# Designing a minibinder for a Sistotremastrum jacalin-type lectin domain

The target is a jacalin-type lectin domain-containing protein from Sistotremastrum.

Target sequence: MSELSGIFEYQPLPPNHSIYARFNIGSLSFEYTGSISSHSGNNIPLSSQYATVYFNNFGELIGQSTFQGTIGTIDRLTVEIKLSSGVLIRALLSSTYFPAAEIGGVGSWRLIQSSGTSIHSQAPED

Starting binder sequence: DEFYIDINDPEYAKFLSRVFDAMVKGDEKEVEKIKKKFEETFDEEKQKEFKRVVDIFKKYLESQ

Predicted structure:
């Protein structure tokens, strides 16, 4: 079982209807963006800087998977999102979140590489 | 500049998973075998992406 630290965001209102998480290994970022298709409960957006992804191999952080989760579990202070791949995303909240939200949908991972482009970059791209 | 690598191809994902696992284990023969097989399987654009990701992951492991 491996772990990476990162961030989590819950944006249930139009136009987003989504969850987002990002976890880093050096200059590589593993981003999960999930579209919410099943929702009950609280629709107040939130974010957490204290997310952890639990996984067995890096293939689980690549491609598409469905998700199911609760926002405001464990004394109203925790987000738990389970992916169909077996991946768990857990986030800690800075204040209680009530009533809880139950969400589900489909999402995908995206791999992002930060080049660390120097300030000596070429002419503007616009 | 940031480059966004969107890997939705399940076969591409398998190669990344296998090469990451081999690199964590330090199995250099397996890493090279996977690289060669990738070059035989995917187009040049994907080959560039794969090589870049592998190089970054290698540097990360070396810095641990």
């Amino acid at each position: 079982m491996s772990e990476l630290s990162g961030i989590f965001e819950y944006q249930p209102l139009p136009p987003n209807h989504s969850i987002y998480a990002r976890f880093n290994i050096g200059s590589l970022s593993f981003e999960y963006t999930g579209s919410i298709s099943s929702h009950s409960g609280n629709n107040i957006p939130l974010s957490s800087q204290y997310a952890t992804v639990y996984f067995n191999n890096f293939g689980e952080l690549i491609g598409q998977s469905t998700f199911q989760g609760t926002i405001g579990t464990i004394d109203r202070l925790t987000v738990e999102i389970k992916l169909s791949s077996g991946v768990l995303i857990r986030a800690l909240l800075s204040s209680t979140y009530f009533p809880a939200a139950e969400i589900g949908g489909v999402g995908s991972w995206r791999l992002i590489q930060s080049s660390g482009t120097s300030i000596h970059s070429q002419a503007p791209e616009d | 500049d940031e480059f966004y690598i969107d890997i939705n191809d399940p076969e591409y994902a398998k190669f990344l998973s296998r090469v990451f696992d081999a690199m964590v284990k330090g199995d250099e023969k397996e890493v090279e075998k996977i690289k060669k097989k990738f070059e035989e399987t995917f187009d040049e654009e994907k080959q560039k992406e794969f090589k870049r990701v592998v190089d970054i992951f290698k540097k990360y492991l070396e810095s641990q």

Every structure and effect on binding described here comes from computation, with no experiment behind it.

## The binder's N-terminal loop and helix 3

What happens with glutamate in place of the binder's Tyr4 and leucine in place of Arg52?

Result: The pair is predicted to improve binding, and this variant becomes the parent, the design on which further mutations are made. Glu4 keeps tyrosine's packing against the target's Arg110 and Ile112 and adds a salt bridge to Arg110. Leu52, in helix 3, rests on target Gln113 as arginine did. The charge pairing is a plausible explanation, though the mutations are not tested apart.

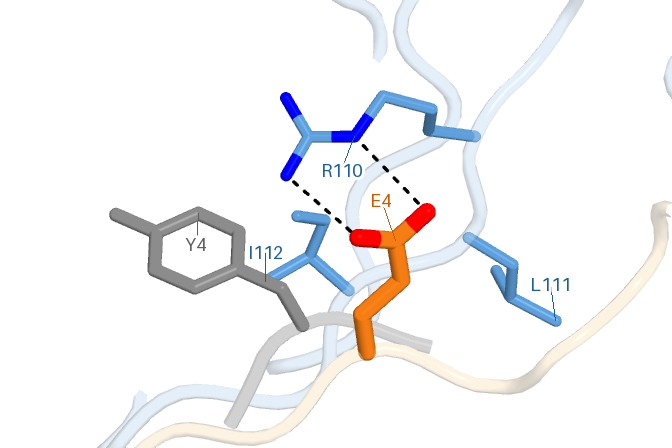
Glutamate in place of Tyr4 near target Arg110, Leu111 and Ile112, with the old side chain gray, the new one orange and target residues blue. In every panel, a dashed line is a polar contact in that particular model; the discussion ignores those that don't recur across predictions.

How does the binder take leucine in place of Glu2 and aspartate in place of Tyr60?

Result: Predicted affinity falls sharply, so the parent stays. Glu2 had touched the target's Ile112 and Ser114, near the like-charged Glu125, while Tyr60 lay against target Ile25. The variant cannot be placed reliably on the target, so there are no new contacts to interpret.

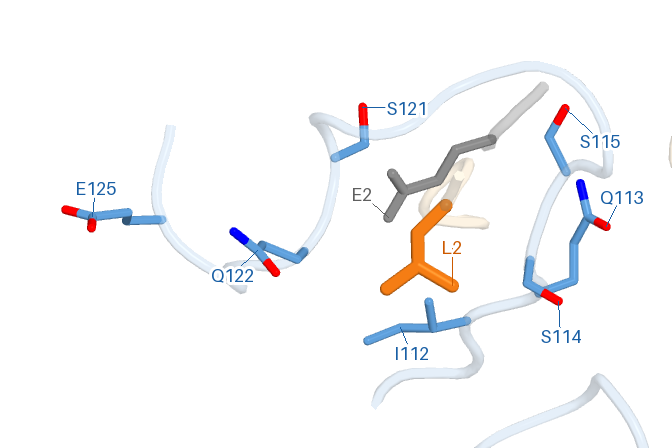
Leucine in place of Glu2, with target residues including Ile112, Ser114 and Glu125.

What about tyrosine in place of the binder's Phe3 and alanine in place of Ser17?

Result: Predicted binding is about the same, and neither mutation is kept. Tyr3 preserves the backbone hydrogen bond to target Gln113, although its packing moves from that residue to His120. In helix 1, alanine only grazes the target's Gly59 and Ile62, just as serine did.

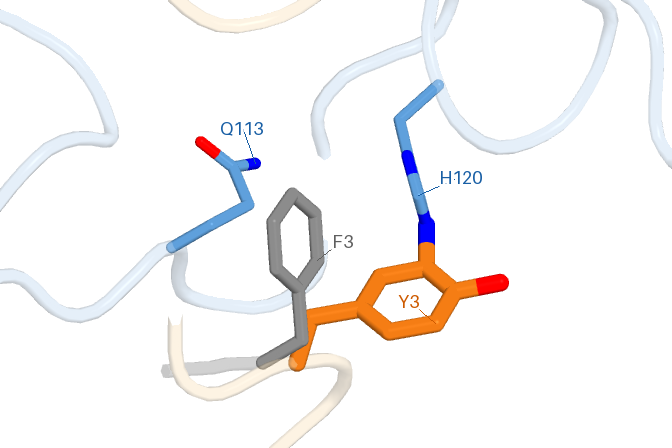
Tyrosine in place of Phe3 near target Gln113 and His120, with the old binder overlaid on the new pose.

What follows from arginine in place of the binder's Lys14 and lysine in place of Leu52?

Result: This variant is more likely to bind, by the model, and becomes the parent. Neither residue at position 14 touches the target consistently, and Lys52 leans on target Gln113 as leucine did. The contacts do not explain the gain.

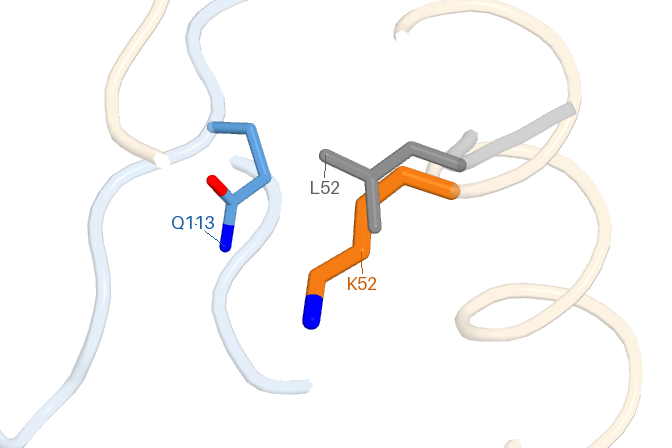
Lysine in place of Leu52 beside target Gln113.

## Helix 1 and the loop along target Arg110 to Ser115

How does the binder fare with alanine in place of Ser17 and leucine in place of Phe20?

Result: The mutations are predicted to impair binding and are dropped. Phe20 spans the target's Phe30 and Phe58, whereas the smaller leucine reaches only Phe58. Ala17 remains at the fringe. Lost aromatic packing may be the cost, even though binder Asp21 picks up contacts with target Asn57 and Phe58.

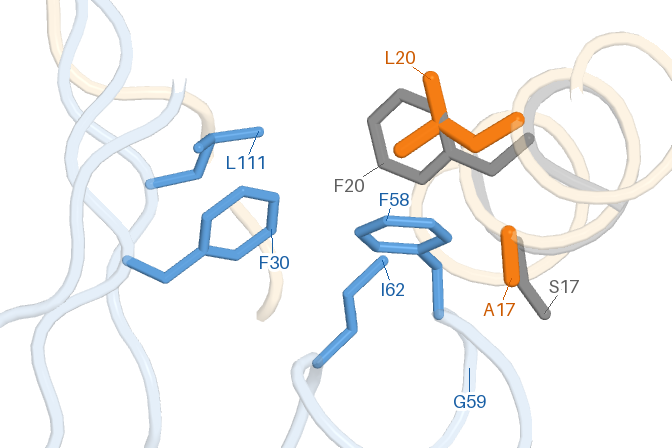
Leucine in place of Phe20 and alanine in place of Ser17, near target Phe30, Phe58, Gly59 and Ile62.

What comes of serine in place of the binder's Asp1 and tyrosine in place of Glu4?

Result: Predicted affinity drops steeply, leaving the parent unchanged. Ser1 hydrogen-bonds through its backbone to target Ser115, which Asp1 only brushed. Tyr4 still lies against the target's Arg110 and Ile112 but cannot form the salt bridge. This reverses the earlier mutation at position 4 and suggests that the negative charge matters.

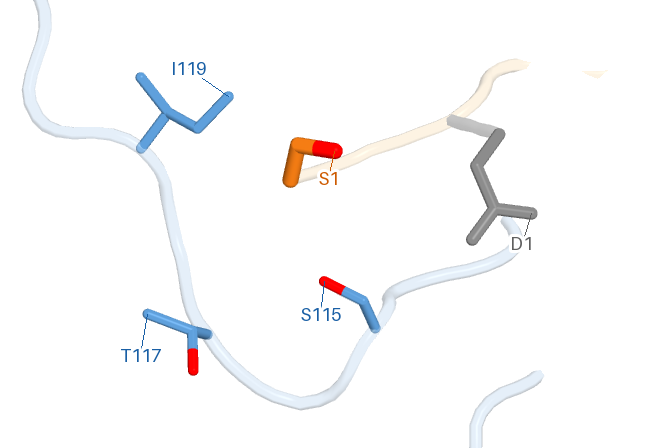
Serine in place of Asp1 near target Ser115, Thr117 and Ile119, with the old binder overlaid on the new pose.

What if the binder has tyrosine in place of Phe3 and leucine in place of Phe20?

Result: The model rates this variant less likely to bind, and it is set aside. Tyr3 retains phenylalanine's backbone bond and packing with target Gln113, though binder Lys52 loses touch with that residue. Leu20 again holds target Phe58 and gives up Phe30, making it the likelier cause.

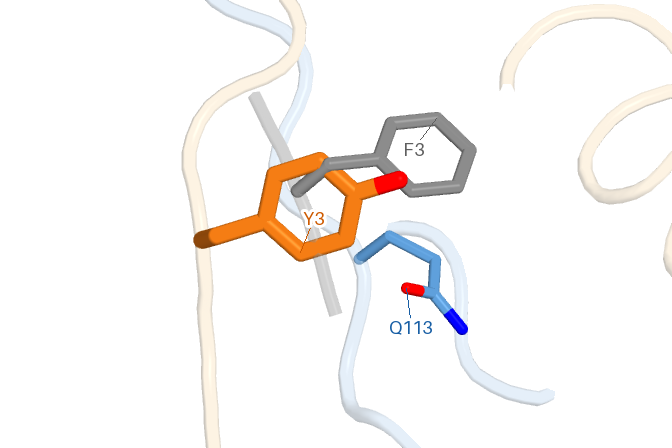
Tyrosine in place of Phe3 beside target Gln113.

How does leucine in place of the binder's Phe20 do alongside asparagine in place of Asp21?

Result: Predicted affinity falls, and the parent stands. Asp21 had no consistent target contact, while Asn21 touches the target's Asn57 and hydrogen-bonds to the backbone of its Phe58. Leu20 once more misses target Phe30. The added polar contact apparently does not make up for the missing ring.

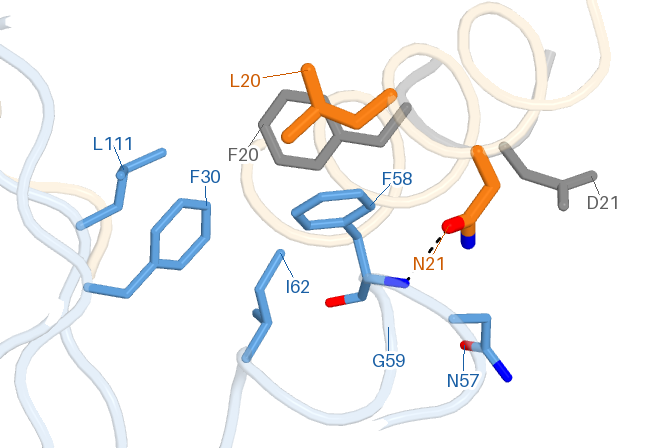
Leucine in place of Phe20 and asparagine in place of Asp21, near target Phe30, Asn57 and Phe58.

What is the effect of glycine in place of the binder's Glu4 and aspartate in place of Ser17?

Result: The pair is predicted to impair binding severely and is discarded. Lacking a side chain, Gly4 loses the salt bridge to target Arg110 and most of the packing there and on Ile112. Asp17 presses against target Gly59, which serine only skimmed. Either could contribute, but both replacements of Glu4 now accompany large predicted losses.

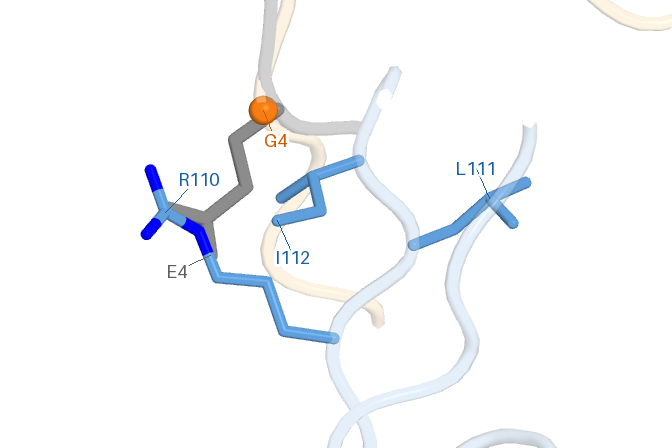
Glycine in place of Glu4, with target Arg110, Leu111 and Ile112.

## The loop and the helices around target Ile25 and Phe58

What do asparagine in place of the binder's Glu2 and tyrosine in place of Phe57 bring?

Result: Binding becomes less likely, by the model, so neither is adopted here. Asn2 stays against target Ser114 and adds a hydrogen bond to the backbone of Ser115. Tyr57 meets the target's Ile25 and Phe58 as phenylalanine did, but binder Val24 loses contact with Phe58. The added hydroxyl may sit poorly in this nonpolar patch.

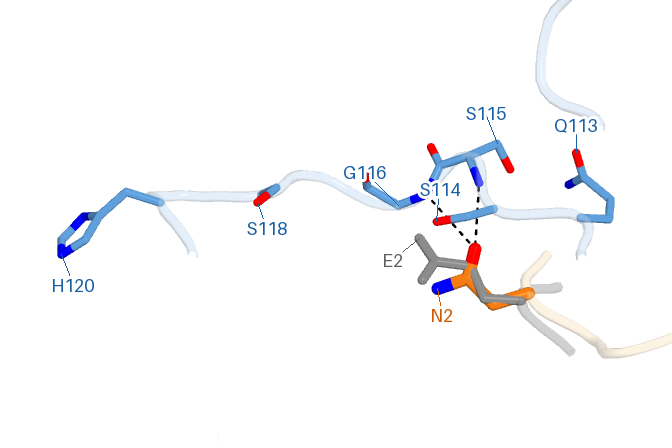
Asparagine in place of Glu2, with target residues including Gln113, Ser114 and Ser115.

What happens with serine in place of the binder's Ile7 and isoleucine in place of Tyr60?

Result: There is a large fall in predicted affinity, and the parent is retained. Ile7 covers the target's Ile62, Trp109 and Arg110, while small, polar serine keeps only Ile62. Ile60 adds target Leu28 to tyrosine's contact with Ile25. However, the binder shifts and its Ile5 comes away from target Leu111. Both original side chains may help seat it.

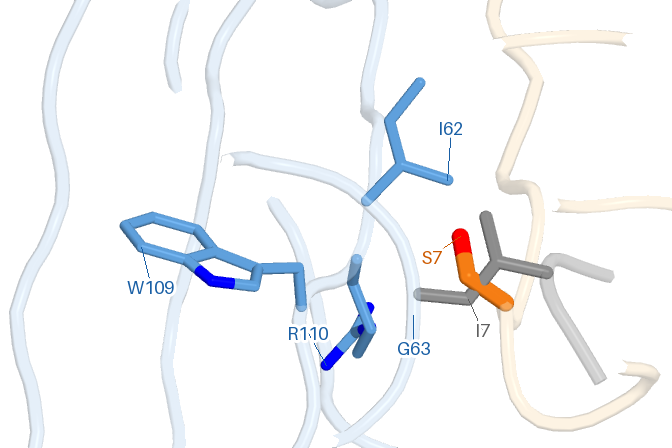
Serine in place of Ile7, with target Ile62, Gly63, Trp109 and Arg110.

What about methionine in place of the binder's Val24 and valine in place of Phe57?

Result: Predicted affinity rises, making this the new parent. Met24, longer than valine, extends from target Phe58 to Asn57 as well. Val57 keeps Phe58 but releases target Ile25, which binder Ile56 now touches. Binder Asp21 gains a hydrogen bond to target Asn57, and binder Tyr60 gains one to the backbone of target Glu3. Enlarging one side chain while shrinking the other may let the helices settle better, even as binder Phe20 leaves target Phe30.

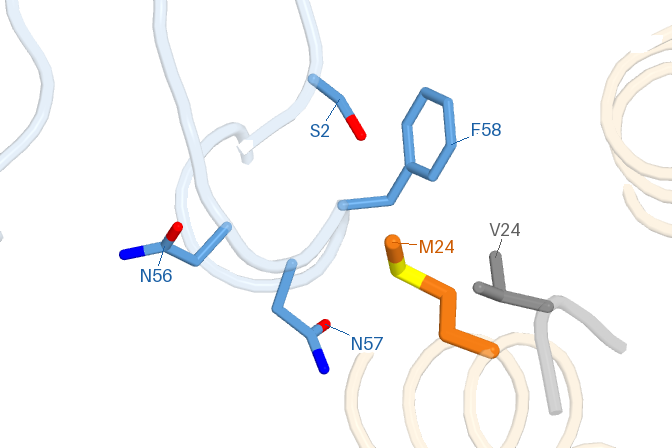
Methionine in place of Val24, with target Ser2, Asn56, Asn57 and Phe58.

How does this parent respond to alanine in place of Ser17 and asparagine in place of Asp21?

Result: The variant is predicted to bind more weakly and is not kept. Ala17, like serine, hardly meets the target. Asn21 trades aspartate's hydrogen bond with target Asn57 for packing there and a bond to the backbone of Phe58. The binder's Met24, Val57 and Tyr60 also lose contacts, so the recent rearrangement may be partly undone.

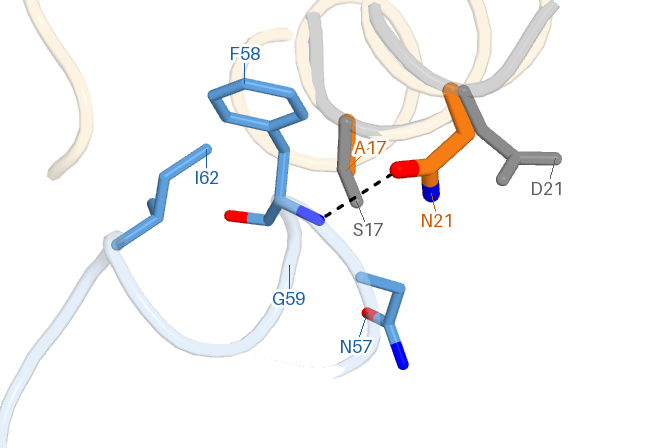
Asparagine in place of Asp21 and alanine in place of Ser17, near target Asn57, Phe58, Gly59 and Ile62, with the old binder overlaid on the new pose.

## The binder's N-terminus and helix 1

What comes of serine in place of the binder's Asp1 together with asparagine in place of Glu2?

Result: Together they are predicted to improve binding, and both pass into the parent. Ser1 makes a backbone hydrogen bond to target Ser115, where aspartate made only glancing contact. Asn2 keeps glutamate's packing on target Ser114 and bonds to the backbone of Ser115, a residue that glutamate also hydrogen-bonded. Neutral polar groups may suit this serine-rich loop. Each mutation appeared earlier in a variant predicted to be weaker, so its partner or the parent probably mattered there.

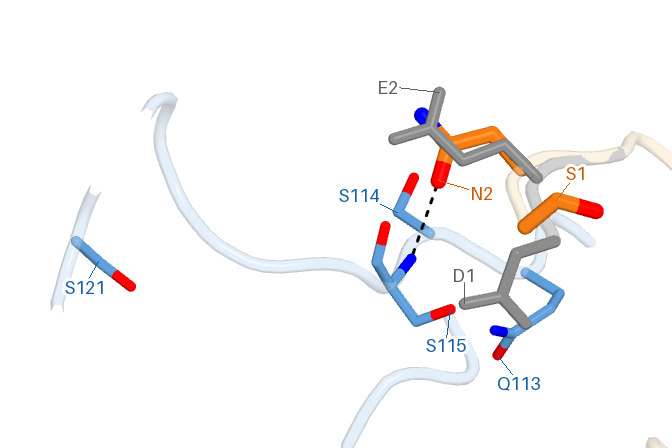
Asparagine in place of Glu2 and serine in place of Asp1, near target Gln113, Ser114 and Ser115.

On this parent, what do tyrosine in place of Phe3 and leucine in place of Phe20 do?

Result: The variant is far less likely to bind, by the model, and is rejected. Tyr3 keeps its hold on target Gln113 and adds a hydrogen bond to it. Phe20 now bridges the target's Phe58 and Ile62, but leucine reaches only Phe58, and binder Asp21 loses its bond to target Asn57. Leucine again seems too small to span the patch.

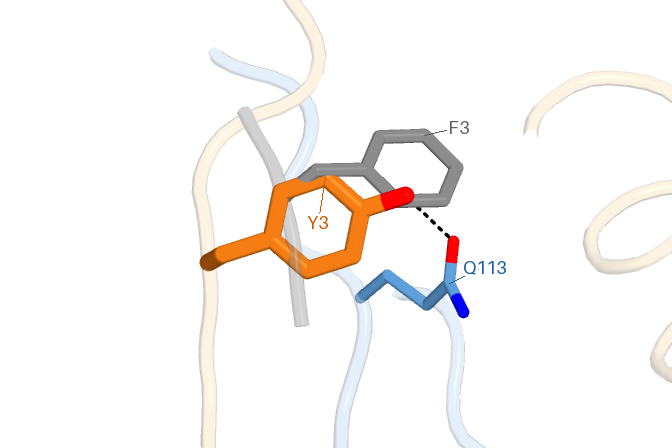
Tyrosine in place of Phe3, shown with target Gln113.

And tyrosine in place of the binder's Phe3 with asparagine in place of Asp21?

Result: Predicted affinity falls a long way, so the parent remains. Tyr3 keeps its contacts with target Gln113 and also touches Ser115, while Asn21 bonds to target Asn57 as aspartate did. Binder Asn2 exchanges its bond to the backbone of target Ser115 for one to Ser114. These modest shifts do not account for so large a drop.

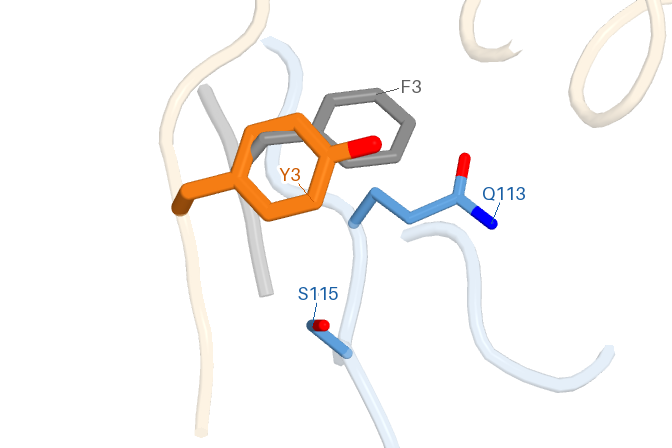
Tyrosine in place of Phe3, with target Gln113 and Ser115.

## The whole interface

The best design carries Ser1, Asn2, Glu4, Arg14, Met24, Lys52 and Val57. It is predicted to bind far better than the starting binder, and its interface is modelled with confidence.

Final binder sequence: SNFEIDINDPEYARFLSRVFDAMMKGDEKEVEKIKKKFEETFDEEKQKEFKKVVDIVKKYLESQ

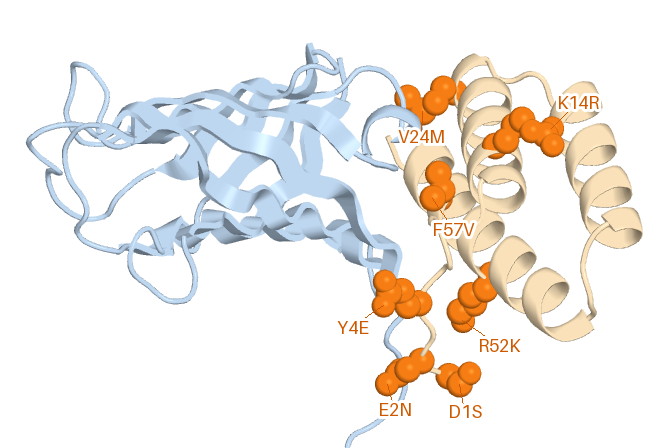
The final complex, with the target pale blue, the binder pale orange and side chains that differ from the start as orange spheres.

## What this target wants

The predictions favor a binder loop lying along the target's strand, with backbone hydrogen bonds from binder Phe3 to target Gln113 and from binder Ile5 to target Leu111. They favor glutamate at binder position 4, opposite target Arg110, and neutral polar residues at positions 1 and 2, beside target Ser114 and Ser115.

The target's nonpolar surface appears to want nonpolar cover. The binder's Ile7, Leu16 and Phe20 meet target Ile62, while its Phe20, Met24 and Val57 gather around target Phe58. Binder Val53, Ile56 and Tyr60 cover target Ile25 and Leu28 between them. At the edges, the favored design hydrogen-bonds binder Asp21 to target Asn57 and binder Tyr60 to the backbone of target Glu3.

The predictions argue against removing the binder's charge at position 4, shrinking Phe20 to leucine or putting asparagine in place of Asp21. Replacing Ile7 or Tyr60 also looks risky, and tyrosine at position 3 or alanine at 17 never accompanies a predicted gain. Because all mutations come in pairs, the patterns that recur with different partners are the firmest guide.